The starting design is a 123-residue nanobody that rests against its target, a DUF5615 domain-containing protein, with its CDR2 and CDR3 loops and part of its framework.

Target sequence: MKLFLDAHISARRIASALRKHGHDVRSADEERALDGWTDERLLELATAEGRIMVTFNARDFARIVRTWADTGRSHSGCLIFVGIRHDEFALIIRRLHDTLALRPDPESWLDAVLLVGRSAP

Starting nanobody: QVQLQESGGGLVQPGGSLRLSCAASGDLSRIIQVGWYRQAPGHQRELVAVKVSDDIALYTESVKGRFTISRDNARKMVYLQMNSLKPEDTAVYYCNAQKRPRGGSRFDFDDYWGQGTQVTVSS

In silico complex, binder last:
């Protein structure tokens, strides 16, 4: 899967593990040129590259995707962690891996907003 | 520091409706978001819905279109309206609040939980 991890997701701990599982990962944590970009600009970049946005920032991204839906703008998918701490690296990796394995078709992610909690439904 | 108390659970037939309530008390400053979780016997507690701002709520796929989370800040209440209930909605439902700790990063939070209220959907 093609992913975009926002800056507060550890590239060393999480992006590297996802790449070992065969995912195509772009990480804002690895790119100083993206420092200071707004969450909306990051979503625009992820969408331009066909990447699922992955974030802990539920409030800001929920607002952005609501606004985009209301104005007819599409995105390539948004995966939002809820109730998981950003330093729970093993849990984050496992939940991402399992979620992406259950939804492997990139087209199924078009305009999708998925909540990922500590345990599978 | 934050106390949550659920009410409104009960027994209902498939297709029926229930409204859960959650009364919040204590120090409610710095609440980031509120939500509802549920736990069925033999299963892990799962996320149902979260209210991330006064006007934005997010839902898991299994409850979209059937459940509505709302918040009354003046009364310090959180609600879950559950319509078109199915047997698979049978669970103990927990109210949750996340609070930003003093001195933590913007992504740190402390969880607060109620004791839960049983919802049983059965003919």
């Amino acid at each position: 899967m093609k992913l975009f991890l926002d800056a507060h997701i550890s590239a060393r701990r999480i992006a590297s593990a996802l790449r070992k599982h065969g995912h195509d990962v772009r990480s804002a944590d690895e790119e100083r040129a993206l420092d200071g970009w707004t969450d909306e600009r990051l979503l625009e970049l992820a969408t331009a590259e066909g990447r699922i946005m992955v974030t802990f920032n539920a409030r800001d991204f929920a607002r952005i995707v609501r606004t985009w839906a209301d104005t007819g703008r599409s995105h390539s998918g948004c995966l939002i962690f809820v109730g998981i701490r950003h330093d729970e690296f093993a849990l984050i990796i496992r939940r991402l891996h399992d979620t992406l394995a259950l939804r492997p078709d990139p087209e199924s992610w078009l305009d999708a907003v998925l909540l990922v909690g500590r345990s599978a439904p | 520091q934050v106390q949550l108390q659920e009410s409104g659970g009960g027994l209902v037939q498939p297709g029926g409706s229930l409204r859960l309530s959650c009364a919040a008390s204590g120090d409610l400053s710095r609440i980031i978001q509120v939500g509802w979780y549920r736990q069925a016997p033999g299963h892990q507690r799962e996320l149902v819905a979260v209210k991330v701002s006064d006007d934005i709520a997010l839902y898991t796929e299994s409850v979209k279109g059937r459940f509505t989370i709302s918040r009354d800040n003046a009364r310090k209440m959180v609600y879950l309206q559950m319509n078109s209930l199915k047997p698979e909605d049978t669970a103990v439902y927990y109210c949750n609040a996340q609070k930003r700790p003093r001195g933590g990063s913007r992504f740190d939070f402390d969880d607060y939980w109620g004791q839960g209220t049983q919802v049983t959907v059965s003919s």

Residues are numbered sequentially along each chain, with no antibody numbering scheme. In CDR2, V52, I56 and L58 lie along a target helix bearing A58, R59, A62 and R63, and L58 also reaches the target's L115. Framework residue L47 covers the target's V82 and L115, while Q44 and R45 meet its S119. In CDR3, F107 leans on the target's H8, and F109 lies along the target loop from G83 to R85.

Every structure and binding outcome here is a computer prediction, not a measurement. Each round makes one or two swaps in the template, the best design so far, and is judged against it. Swapped residues always belong to the nanobody.

## Round 1: position 107

The first swap, F107->Y, adds a hydroxyl to the CDR3 ring that sits against the target's H8. Computed binding stays about level, and the template is kept.

The tyrosine hydrogen-bonds to H8 and also touches the target's F56 and N57, while the nanobody's R106 gains a salt bridge to the target's D60. New polar contacts must repay the cost of shedding water, which may be why these bring no net gain.

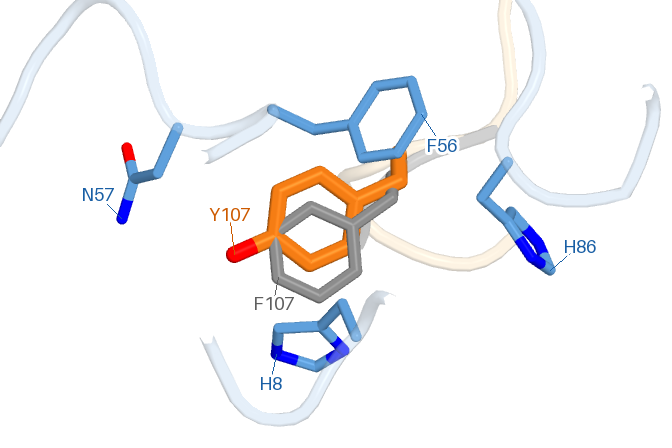
F107->Y beside target H8, F56, N57 and H86, with the old side chain gray, the new one orange and the target's residues blue. Each close-up shows one of several predicted models, with close polar atoms joined by dashes; the description keeps to bonds found in a majority of the models.

## Round 2: positions 52 and 56

V52->Y and I56->V alter CDR2, where V52 contacts the target's A58 and R59, and I56 its A62 and R63. Computed binding goes down sharply, so both are dropped.

The variant cannot be placed reliably on the target. Tyrosine may be too bulky so near the helix, or valine too short to cover it, and the pairing leaves the cause open.

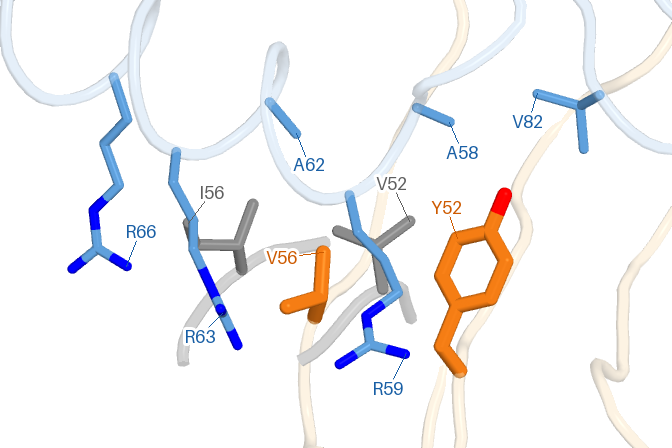
V52->Y and I56->V with target A58, R59, A62, R63, R66 and V82.

## Round 3: positions 56 and 111

I56->L reshapes the side chain on the target's A62 and R63, and D111->L removes a CDR3 charge that only grazes the target's R85. The pair is expected to help, and both swaps enter the template.

L56 keeps the old contacts and extends to the target's R66, while L111 settles against its R118. Elsewhere, the nanobody's L47 gains the target's G117, and its E61 forms a salt bridge with the target's R103. Arginine has a greasy stem beneath its charged tip, which plausibly suits both leucines, though neither can be credited alone.

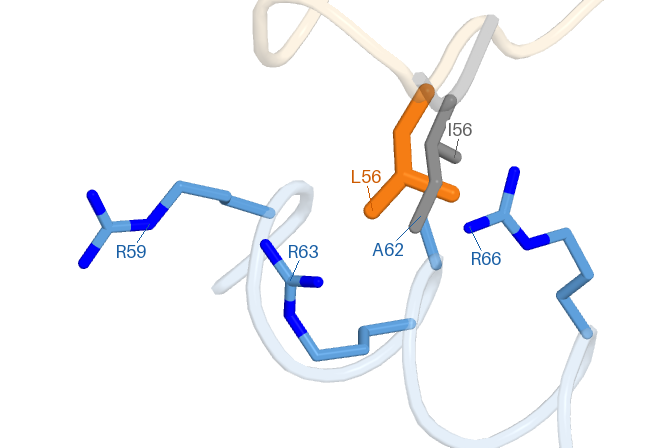
I56->L among target R59, A62, R63 and R66.

## Round 4: positions 59 and 107

Y59->K replaces a CDR2 residue that brushes the target's L115. With it comes F107->Y, at a ring now touching the target's H8 and H86. Computed binding goes down, and the template stands.

K59 still only brushes L115, and Y107 keeps both histidine contacts while hydrogen-bonding to H8. These contacts do not explain the loss. Since F107->Y was neutral earlier, suspicion falls on the lysine, but it is not tested alone.

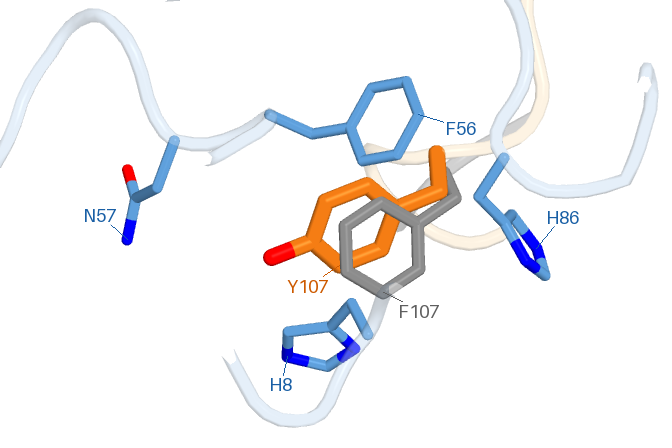
F107->Y next to target H8, F56, N57 and H86.

## Round 5: positions 53 and 109

S53->A changes a CDR2 residue in faint contact with the target's R59. F109->Y changes the ring that covers the target's G83, I84 and R85, at a position whose backbone hydrogen-bonds to R85. Together they are expected to hurt, and neither is kept.

Y109 retains those contacts and adds hydrogen bonds to the loop's backbone. A53 stays marginal, near the target's R59 and R63, but the nanobody's V52 loses the target's A58. A small disturbance of CDR2 or the cost of burying a hydroxyl could outweigh the new bonds.

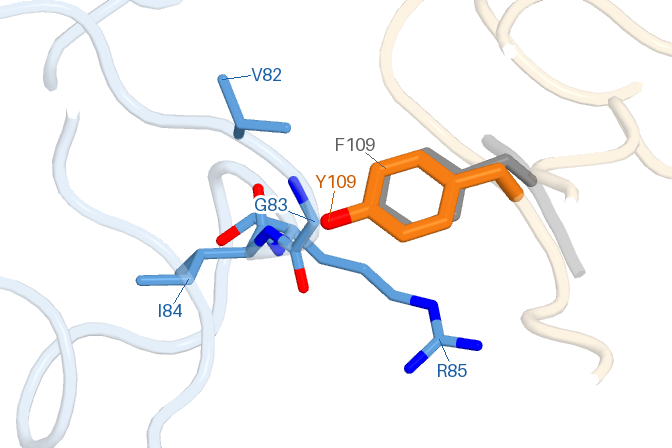
F109->Y along target V82, G83, I84 and R85.

## Round 6: positions 58 and 106

L58->G removes the side chain that bridges the target's A62 and L115, and R106->F replaces a CDR3 arginine hydrogen-bonded to the target's H8. There is a steep fall in computed binding, and the template is unchanged.

No dependable pose emerges. Glycine would leave a hydrophobic patch uncovered and loosen the backbone, a likely cause, although the phenylalanine may contribute.

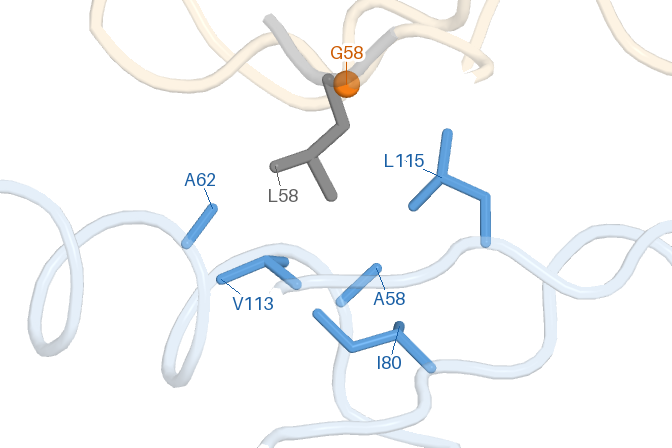
L58->G, overlaid on the template's pose, with target A58, A62, I80, V113 and L115.

## Round 7: positions 52 and 55

V52->I enlarges the residue on the target's A58 and R59. D55->W replaces a CDR2 aspartate that holds the target's R66 through a salt bridge and a backbone hydrogen bond. These swaps are expected to hurt badly and are discarded.

The binding position is again uncertain. Tryptophan cannot form the salt bridge, and isoleucine may crowd the helix. Crowding at 52 would also fit round 2, but both rounds include a second swap.

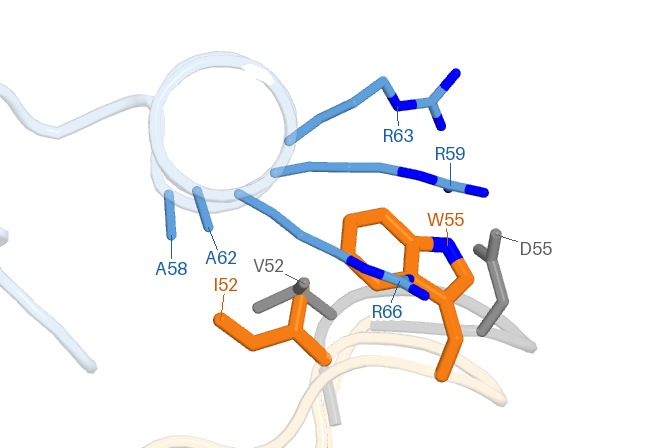
V52->I and D55->W facing target A58, R59, A62, R63 and R66.

## Round 8: position 109

F109->I puts a branched side chain in place of the ring on the target's G83, I84 and R85. Computed binding goes down, so phenylalanine stays.

Isoleucine touches the same residues, but the backbone hydrogen bond to R85 disappears. New contacts from the nanobody's R45 to the target's A120, and from L111 to G83, do not compensate. A flat ring probably fits this loop better and helps hold the two backbones together.

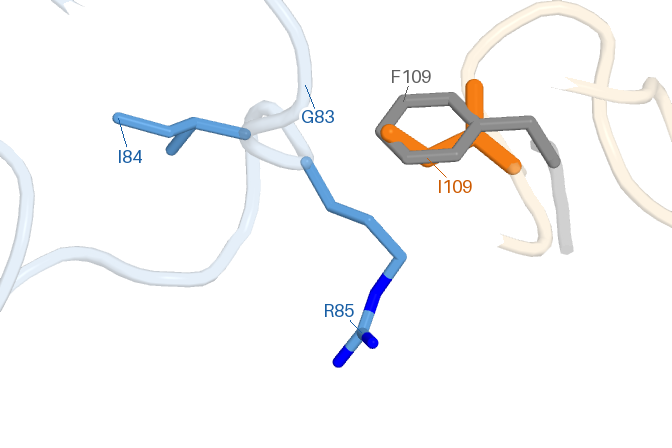
F109->I against target G83, I84 and R85.

## Round 9: position 101

P101->R replaces a CDR3 proline that has no lasting contact with the target. Computed binding goes up, and R101 joins the template.

The arginine sits near the target's R85, where like charges should repel, so its own contacts do not explain the gain. The nanobody's L111 does pick up the target's G83. Removing proline's backbone constraint may let CDR3 settle more comfortably.

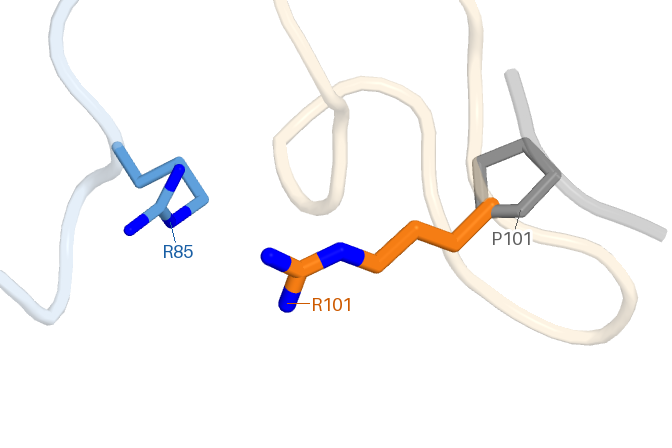
P101->R near target R85.

## Round 10: positions 106 and 107

R106->E reverses a charge that now only skims the target's N57 and D60. F107->Y accompanies it, at a ring touching the target's H8, F56 and H86. The pair makes little difference to computed binding and is not adopted.

E106 grazes the target's R59, and Y107 keeps the ring's partners. Position 106 seems too peripheral in this template for its charge to matter much.

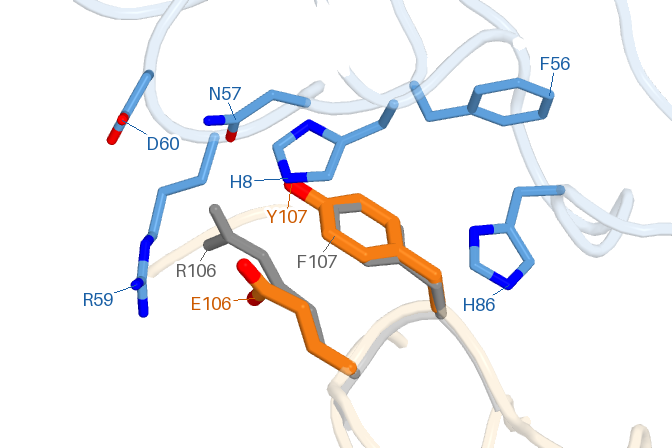
R106->E and F107->Y with target H8, F56, N57, R59, D60 and H86.

## Round 11: positions 58 and 107

L58->N puts a polar group where leucine meets the target's A62 and L115, and F107->V shrinks the side chain on its H8, F56 and H86. Computed binding goes down a long way, and both are rejected.

The prediction settles on no trustworthy arrangement. Asparagine is close to leucine in size but poorly suited to a greasy patch. Together with round 6, this suggests that 58 needs hydrophobic bulk, though valine may share the blame.

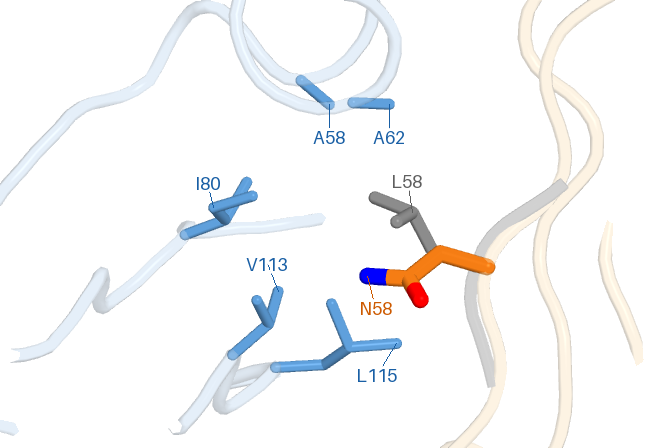
L58->N, overlaid on the template's pose, amid target A58, A62, I80, V113 and L115.

## Round 12: position 107

F107->Y is now made alone in the current template, where the ring contacts the target's H8, F56 and H86. It is expected neither to help nor to hurt, and F107 remains.

Tyrosine touches the same residues, with no hydrogen bond to H8. The site appears to have room for the hydroxyl without rewarding it.

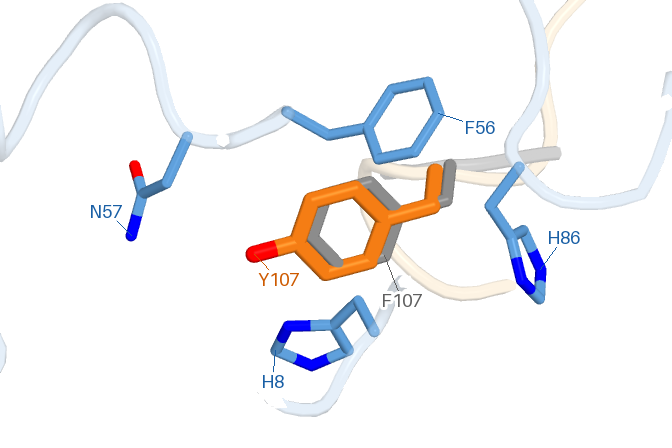
F107->Y with target H8, F56, N57 and H86.

## Round 13: positions 102 and 107

R102->P replaces a CDR3 residue with no consistent target contact, while F107->Y again modifies the ring on the target's H8, F56 and H86. Computed binding hardly moves, so the template carries on.

P102 also stays clear of the target. Y107 keeps the ring contacts and hydrogen-bonds to H8, and the nanobody's D55 loses its salt bridge to the target's R66. Either these changes offset each other or neither counts for much.

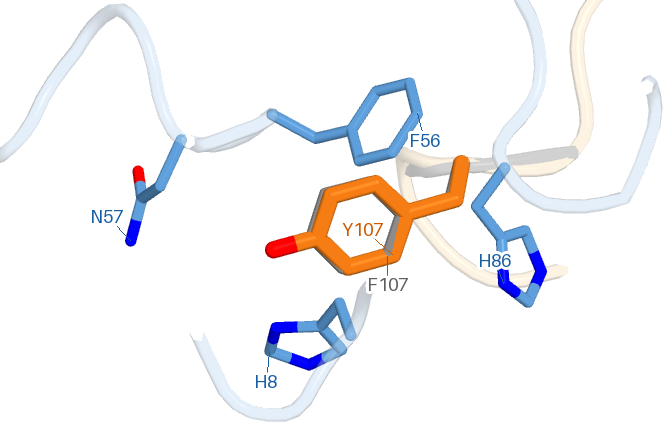
F107->Y shown beside target H8, F56, N57 and H86.

## Round 14: positions 56 and 107

L56->D brings a negative charge to the residue on the target's A62, R63 and R66. F107->Q removes the ring from its H8, F56 and H86. Computed binding is roughly unchanged, and neither swap is taken up.

D56 keeps leucine's contacts and forms a salt bridge with R66, while neighbouring D55 loses both of its bonds to that arginine. Q107 touches only H86. One aspartate seems to take over from the other, and in this combination the ring at 107 is dispensable.

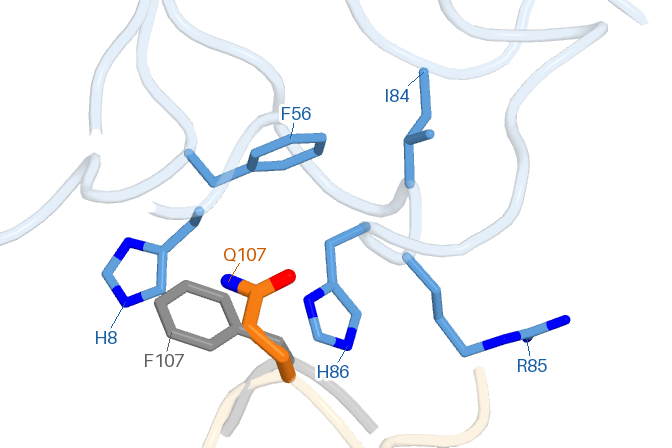
F107->Q with target H8, F56, I84, R85 and H86.

## Round 15: position 106

R106->E is tried by itself, replacing the arginine at the fringe of the target's N57 and D60. Computed binding holds steady, as does the template.

The glutamate makes no persistent contact. As in round 10, the side chain probably faces mostly solvent, where either charge is acceptable.

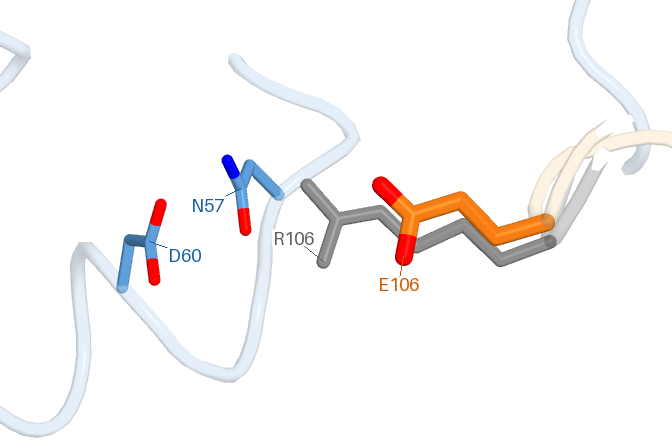
R106->E near target N57 and D60.

## Round 16: position 108

D108->W replaces a CDR3 aspartate that lies close to a like charge, the target's D87. The swap is expected to hurt severely and is set aside.

W108 finds no stable partner, and the nanobody shifts on the target. In CDR2, D55 loses its salt bridge to the target's R66, and L56 loses the target's A62. The aspartate may help shape CDR3, or tryptophan may simply not fit the original pose.

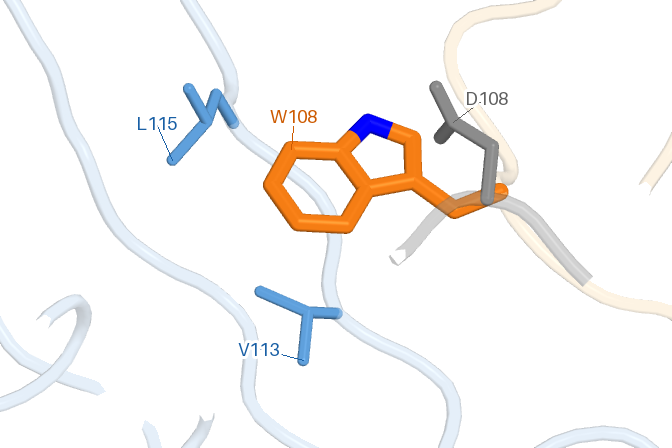
D108->W, with the template overlaid on the variant's pose, and target V113 and L115.

## Round 17: positions 107 and 108

F107->L replaces the ring on the target's H8, F56 and H86, and D108->G strips away the side chain near its D87. Computed binding goes down heavily, and both swaps are left out.

The variant has no convincing pose. Both large and tiny replacements for D108 have now accompanied large losses, which fits a role in shaping the loop, although L107 may contribute here.

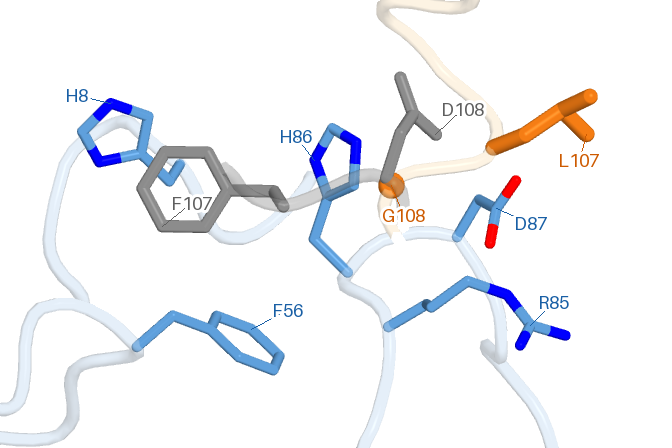
F107->L and D108->G, overlaid on the template's pose, with target H8, F56, R85, H86 and D87.

## What the target favors

The best design is the template from round 9, carrying I56->L, P101->R and D111->L. Its computed binding is far above that of the start, and its interface is predicted with confidence.

Final nanobody: QVQLQESGGGLVQPGGSLRLSCAASGDLSRIIQVGWYRQAPGHQRELVAVKVSDDLALYTESVKGRFTISRDNARKMVYLQMNSLKPEDTAVYYCNAQKRRRGGSRFDFDLYWGQGTQVTVSS

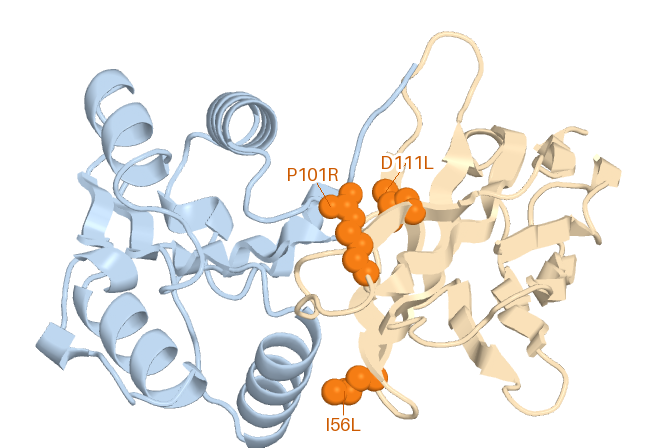
The final complex, with the target pale blue, the nanobody pale orange and the side chains that differ from the start as orange spheres.

The predictions favor hydrophobic cover over the target's A62, V82 and L115, supplied by the nanobody's L47, V50 and L58. Along the helix, they favor small V52 against the target's A58 and R59, and an acidic residue near its R66. D55 fills that role, pairing with R63 too, while position 56 accepts leucine or, in one paired swap, aspartate. In the framework, E61 pairs with the target's R103, and Y37 and Q44 meet its R118 and S119.

In CDR3, the predictions favor phenylalanine at 109, with its backbone hydrogen bond to the target's R85, and aspartate at 108 despite the nearby like charge. Arginine is preferred to proline at 101. Leucine at 111, gained together with L56, covers the target's G83 and R118. Position 107 takes phenylalanine or tyrosine about equally, and 102 and 106 tolerate proline and glutamate respectively.

The clearest swaps to avoid are tryptophan at 108 and isoleucine at 109. Paired swaps also argue, less firmly, against glycine or a polar residue at 58, larger residues at 52, tryptophan at 55 and lysine at 59. On this target, extra hydrogen bonds alone do not reliably raise computed binding, and an apparent charge clash is not reason enough to remove a residue.